# Edits to a minibinder against a bacterial 3-oxoacyl-ACP reductase

The binder covered a surface of bacterial 3-oxoacyl-ACP reductase made up of a β-strand edge, one face of a helix and a loop near the N-terminus. In the starting design, an 89-residue minibinder, the first strand paired with the target strand, while later strands lay across the helix and reached the loop. All structures and binding outcomes described here came from computation, and none was measured.

Target sequence: MTIRYDNRVAVITGAGSGLGRSHALFLASRGAKVVVNDLGGAVDGSGASTSAGEKVVAEIKAAGGEAVANADSVATPEGAARIIQSAIDNYGRIDILINNAGLNSNLKCIT

Starting design: DEYYLYIVNVSYKDGKFSYSIKVIGSKSPDIKAILIGVKDKDGNIKTYEIDFSKRDGKIDDEIIDYIKKLVEDNGLKLLSMVPLPLEDQ

In silico complex, binder last:
Amino acid sequence: MTIRYDNRVAVITGAGSGLGRSHALFLASRGAKVVVNDLGGAVDGSGASTSAGEKVVAEIKAAGGEAVANADSVATPEGAARIIQSAIDNYGRIDILINNAGLNSNLKCIT
Amino acid sequence: DEYYLYIVNVSYKDGKFSYSIKVIGSKSPDIKAILIGVKDKDGNIKTYEIDFSKRDGKIDDEIIDYIKKLVEDNGLKLLSMVPLPLEDQ
């Protein structure tokens, strides 16, 4: 039996590459709406580029799924809150938040 | 209506897997699936899903060791596990 996530909204941090990208593609293939959170490859490391995340969003959409990119930082409580707000603003809810620990994140501060 | 937010933090470090789950809301969902992240011998990263819906226990070291062995027996390297909830369909 195939488990599906229709109408669920998932946020995945570090989702522009590696494990996070793989998980985002998988969940979207099962009907989830995905917020692809990744800081991207900004030259100085502080930019708001979502180019890696936007490529993953494009892959998801090409496969028939739904996703949006987000470049807010999990390094601060304010950034983490904006990541969650992106899910609410785009899809009206948040159900699952996966902190893919390739980056040290402050998502544990969200309570 | 029941509402919850399921927050999963995962860590795989020095051959040890650990995770934490925080649920915010009025209902605590059961874990139904475990996403496993693997690397194949070509270096490609893939996600597979393990159906956890028929188990009643927690994810313990025995289950983690079983998953590690299953992945390794198939020529893959286990990189992560992400427990995921089950909602009423």

Each mutant was made from the working design, the best one up to that point, and compared with it.

## 1. E49D

E49D was predicted to leave binding about the same and was not kept. The shorter aspartate retained the salt bridge to target R30, the hydrogen bond to target Y5 and the contact with target F26, but no longer reached target I3. Elsewhere, binder I7 met target L107. Either acid appeared able to pair with the arginine.

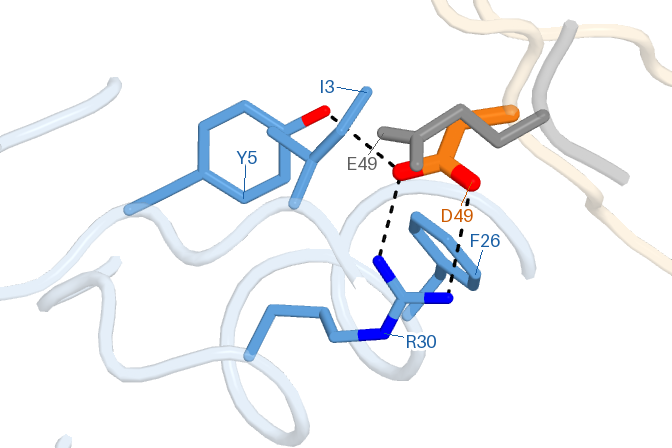
E49D near target I3, Y5, F26 and R30, with the old side chain in gray, the new one in orange and target residues in blue. Throughout, dashed lines are the polar contacts of just the one model drawn; the text follows the consensus of the predictions, so the two can differ.

## 2. V8I and K32R

Together, V8I and K32R were computed to be neutral, so the starting design stayed in place. Binder I8 kept its backbone hydrogen bonds to target L97 and N99 and added contact with target I96, while binder position 32 still only grazed target I3. Binder L86 also gained target I96, but binder N9 and L84 lost packing with target N99 and I98, respectively. The gains and losses may have cancelled.

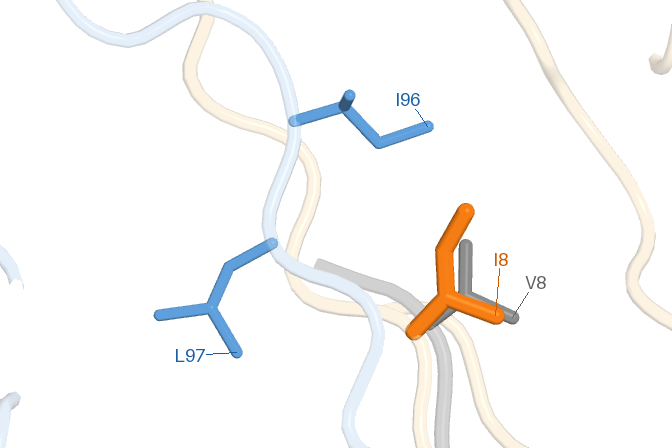
V8I beside target I96 and L97.

## 3. K46L and D88Q

The mutant carrying K46L and D88Q was predicted to bind more tightly and became the working design. In the binder's C-terminal loop, D88 had only brushed target R8, whereas Q88 formed a backbone hydrogen bond to it. Binder strand position 46 stayed at the margin of target S22, and binder Y3 lost its hydrogen bond to the backbone of target I94. The new bond may have helped, but neither edit was tested alone.

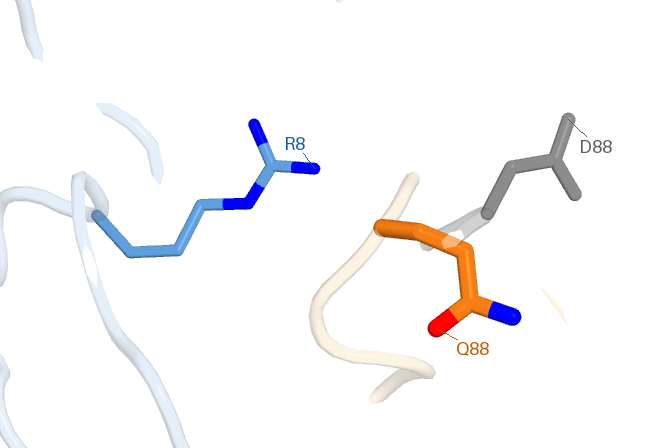
D88Q and target R8.

## 4. L5I

L5I made little difference to predicted binding and was set aside. Leucine in the binder's first strand had rested against target I94, D95 and I96, of which isoleucine kept only I94. Binder Y6 took up contact with target I96, and binder S80 with target L19, which may have made up for the loss.

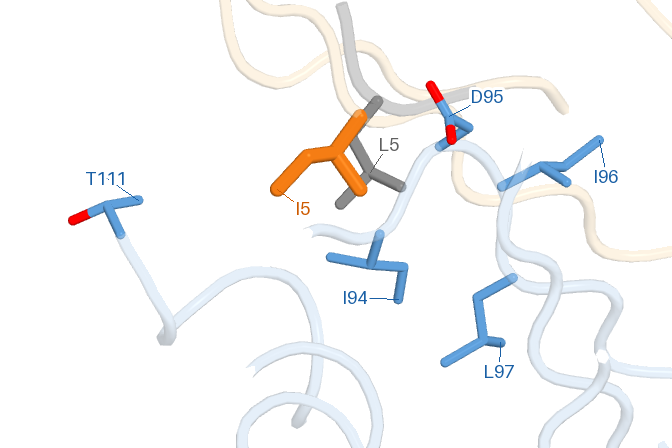
L5I among target I94, D95, I96, L97 and T111.

## 5. V10S and E49D

Combining V10S with E49D was computed to be favorable, and both edits were carried forward. Binder V10 had shared a backbone hydrogen bond with target N99, but serine made no lasting contact. Binder D49 held target F26 and R30 while giving up target I3. Binder V8, S80 and L86 gained packing with target I96, L19 and Y5, respectively, and some packing with target D95 and N99 was lost.

E49D alone had been neutral in the starting design, which suggested a role for V10S or for the combination. The contacts of the edited residues did not explain the gain.

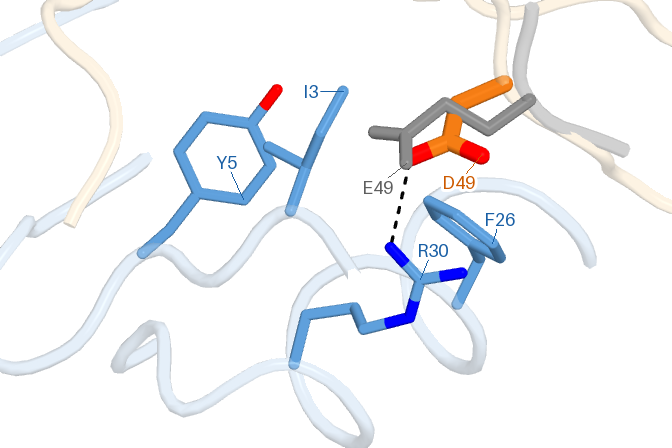
E49D with target I3, Y5, F26 and R30.

## 6. Y3E and L84F

With Y3E and L84F, the binder was predicted to bind more weakly, and the pair was dropped. Binder Y3 had lain against target I94 and hydrogen-bonded to its backbone, whereas glutamate found no stable partner. Binder F84 turned marginal contacts with target Y5, L27, I96 and I98 into full ones, but nearby binder L86 lost target D95 and I96. The cost could have come from a charge at binder position 3, crowding by the new ring, or both.

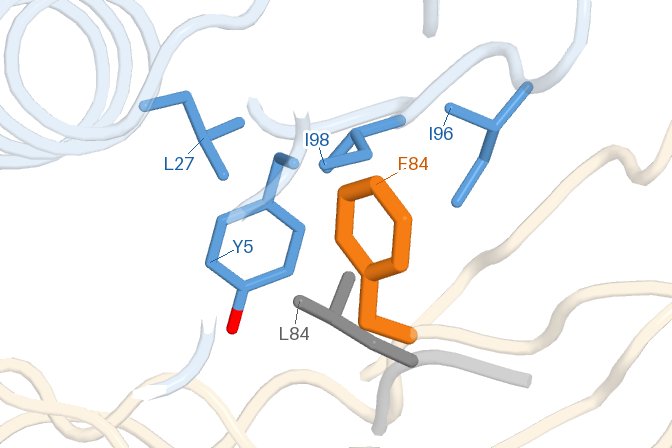
L84F among target Y5, L27, I96 and I98.

## 7. V8K and L35W

The pairing of V8K and L35W was computed to be strongly unfavorable and was discarded. The mutant could not be placed reliably on the target, so its contacts were unknown. Binder V8 had sat in the paired strand against target I96, and binder L35 against H23, F26 and L27 of the target helix. A charge beside the isoleucine or a bulky indole against the helix could each have disrupted the fit.

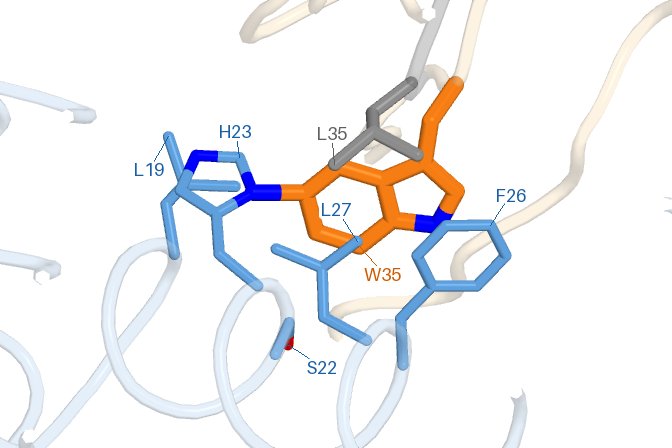
L35W with target L19, S22, H23, F26 and L27.

## 8. L35F and L86Q

The L35F and L86Q mutant was predicted to bind far more weakly, leaving the working design unchanged. Again, no trustworthy arrangement of the complex emerged. One edit enlarged the leucine facing the target helix, and the other put a polar amide in place of the leucine touching target Y5, D95 and I96. Both mutants with an aromatic at binder position 35 had fared badly, consistent with limited room there, although each carried a second edit.

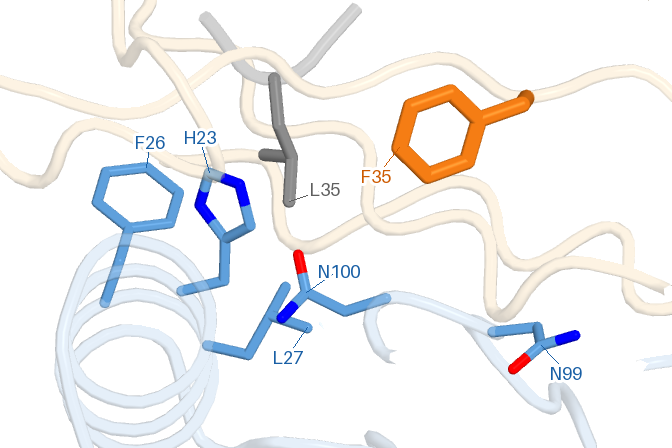
L35F laid onto the earlier design's pose, with target H23, F26, L27, N99 and N100.

## 9. L5D

L5D was computed to be highly unfavorable and was not retained. Leucine had contacted target I94 and I96, but aspartate scarcely reached I94. The binder shifted, its Y6 lost the backbone hydrogen bonds to target D95 and L97, and its V8 left target I96. A carboxylate probably suited neither the nonpolar isoleucines nor the acidic target D95, and the disturbance appeared to spread into the strand pairing.

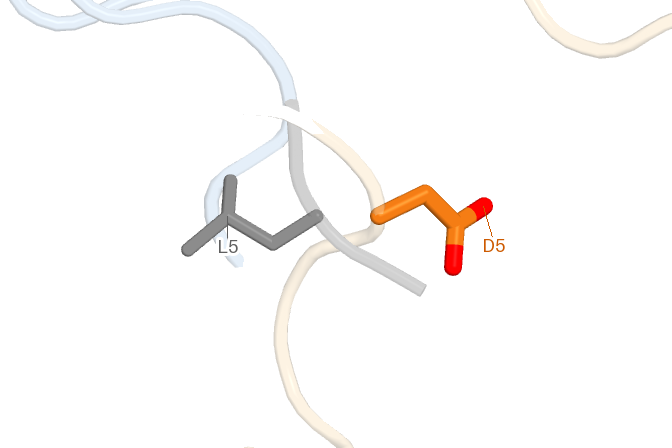
L5D with the old binder laid onto the new pose and no target residue near enough to draw.

## 10. D51E

After D51E, the binder was predicted to bind much more weakly, and the edit was rejected. Binder D51 had touched I3 in the target's N-terminal loop. The mutant docked differently, with its E51 pairing through the backbone with target L97 and hydrogen-bonding to target N99. Those bonds belonged to a rearranged interface, and the contacts did not reveal why one extra methylene had so large an effect.

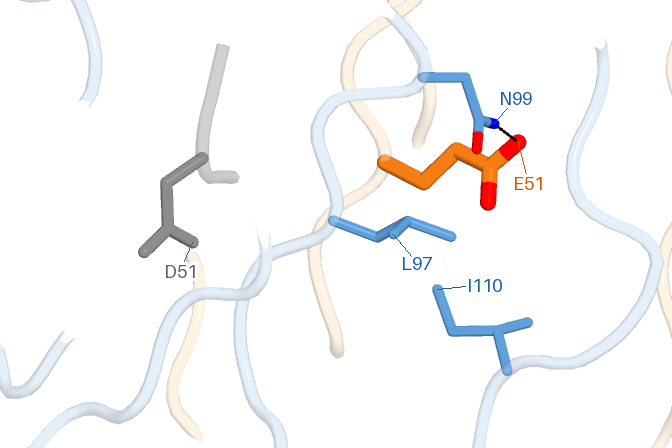
D51E with target L97, N99 and I110, the old binder laid onto the new pose.

## 11. Y4V

Predicted binding was essentially unchanged by Y4V, and the tyrosine stayed. At this loop position just before the binder's first strand, both side chains only skimmed target I94 and D95. Binder I24 lost contact with target T111 at no evident cost. The aromatic ring seemed dispensable in this working design.

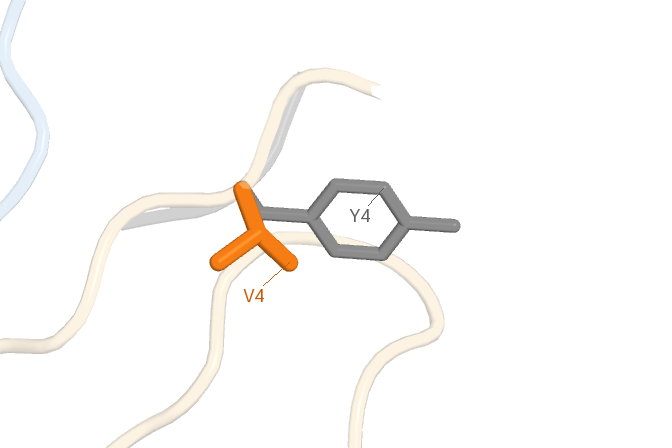
Y4V, with no target residue close enough to be shown.

## 12. L5V and L46S

L5V together with L46S was computed to be unfavorable, and neither edit was kept. Binder V5 touched target I94 but not I96, while binder S46 remained peripheral to target S22. Binder Q89 lost target D6, and binder S80 gained a hydrogen bond to target H23. L5I had also given up target I96 without penalty, so that loss alone was an unlikely cause. The smaller size of valine or the serine edit may have been responsible.

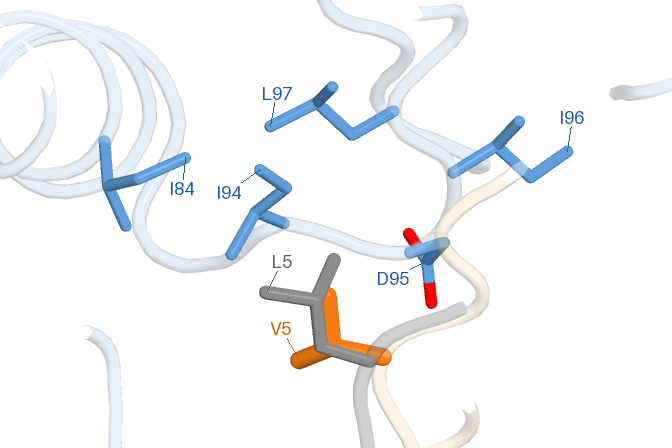
L5V near target I84, I94, D95, I96 and L97.

## 13. Y3F

The Y3F mutant was predicted to bind more tightly and replaced the working design. Removing the hydroxyl eliminated the hydrogen bond to the backbone of target I94, yet the ring stayed against that residue. Binder I24 also lost target T111, so no added contact accounted for the gain. One possible reason was that phenylalanine costs less to remove from water than tyrosine, whose hydrogen bond may not have repaid its burial.

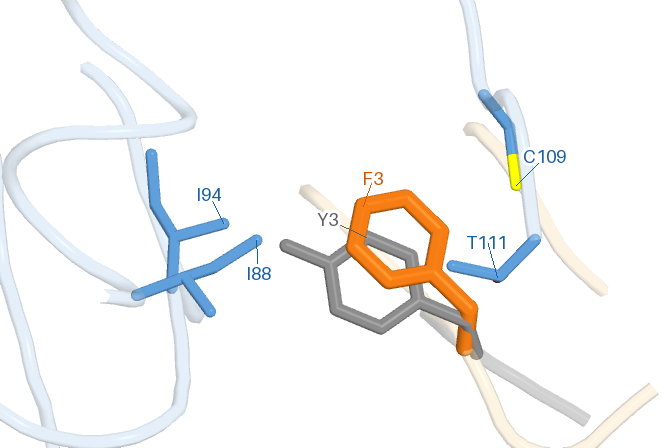
Y3F beside target I88, I94, C109 and T111.

## 14. L86M

The computed effect of L86M was strongly unfavorable, so leucine was retained. It had nestled among target Y5, D95 and I96, whereas methionine touched target I3 instead. Binder Y4 lost its hold on target D95, and binder Y6 left target I96, despite some added packing elsewhere along the target strand. The branched leucine probably fitted between the target's loop and strand better than the flexible methionine.

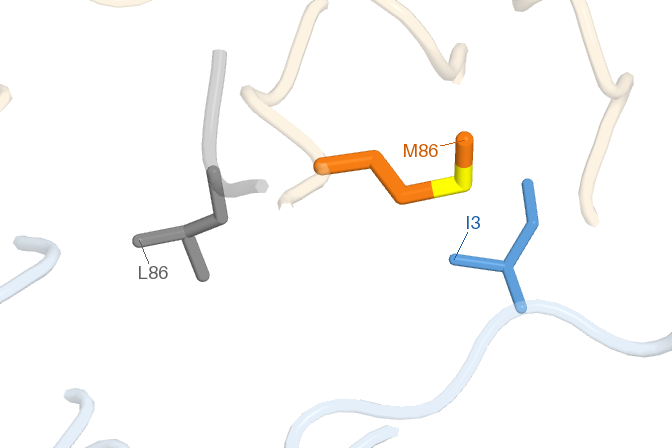
L86M and target I3, with the old binder laid onto the new pose.

## 15. L79F and Q88G

A mutant with L79F and Q88G was predicted to bind more weakly and was not carried forward. Binder F79 met target L19 just as leucine had. Binder Q88 had leaned on target I3, but glycine made only glancing contact with that loop, and neighboring binder Q89 lost its packing with target R4, Y5 and D6. A more flexible tail was a plausible cause, although L79F could not be excluded.

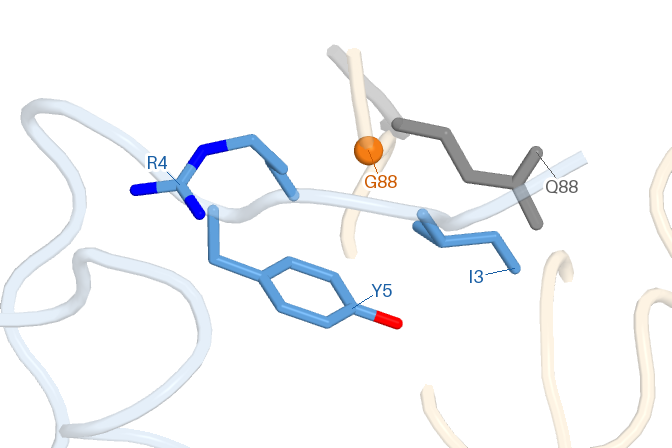
Q88G next to target I3, R4 and Y5.

## 16. Y4R

Y4R was computed to be very unfavorable, and the working design stood. Binder Y4 by then lay against target D95 and hydrogen-bonded to it. Arginine hardly contacted target I94 or D95 and formed no salt bridge, while binder Q89 lost packing with target R4 and Y5. Valine had been tolerated in an earlier working design, so the penalty may have reflected repulsion from nearby target R8 and R93, or a tyrosine contact that had since become important.

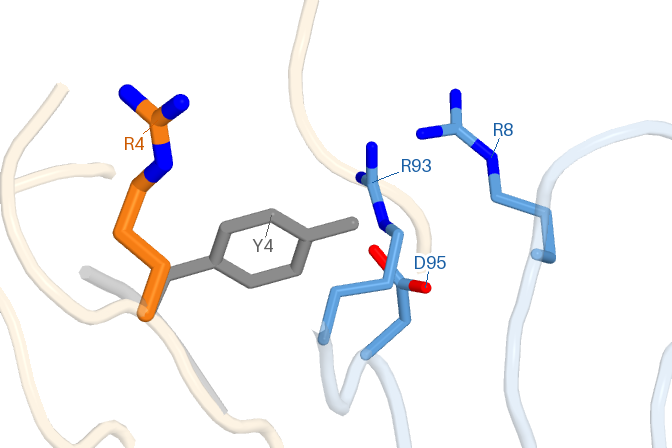
Y4R with target R8, R93 and D95.

## The final design and what the target wants

The best design overall was mutant 13, which carried Y3F, V10S, K46L, E49D and D88Q. It was predicted to bind far more tightly than the starting design, and its interface was modelled with confidence.

Final design: DEFYLYIVNSSYKDGKFSYSIKVIGSKSPDIKAILIGVKDKDGNILTYDIDFSKRDGKIDDEIIDYIKKLVEDNGLKLLSMVPLPLEQQ

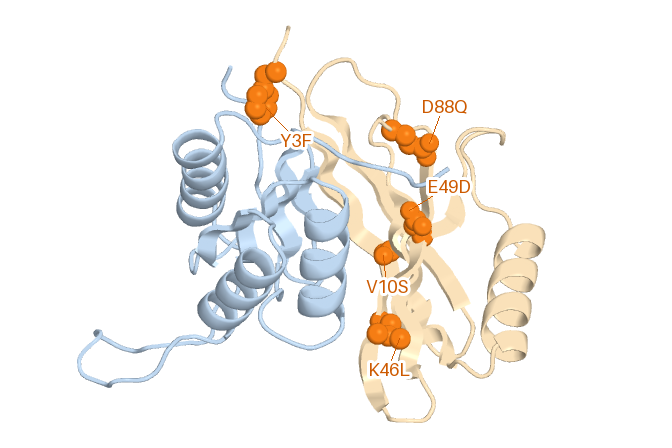
The whole final complex, with the target in pale blue, the binder in pale orange and side chains that differ from the start as orange spheres.

The predictions favored a binder that paired with the target strand, using the backbone of binder Y6 and V8 to bond with target D95, L97 and N99. Nonpolar side chains around this pairing covered target I94 and I96: phenylalanine at binder position 3, leucine or isoleucine at 5, and valine or isoleucine at 8.

On the target helix, the favored design set binder L35 against target H23, F26 and L27, and an acid at binder position 49 against target R30. Binder T47 hydrogen-bonded to target S22 and H23, and binder I45 covered target G18 and L19, although neither was varied. At the target's N-terminal loop, the predictions favored keeping binder D51 and L86, with the glutamines at 88 and 89 lying along target residues 3 to 6.

The clearest edits to avoid were L5D, Y4R, D51E and L86M, each computed to be strongly unfavorable alone, even though the last two were chemically conservative. Aromatics at binder position 35, charges at 3 or 8, and glycine at 88 were also disfavored, but only in mutants with a second edit.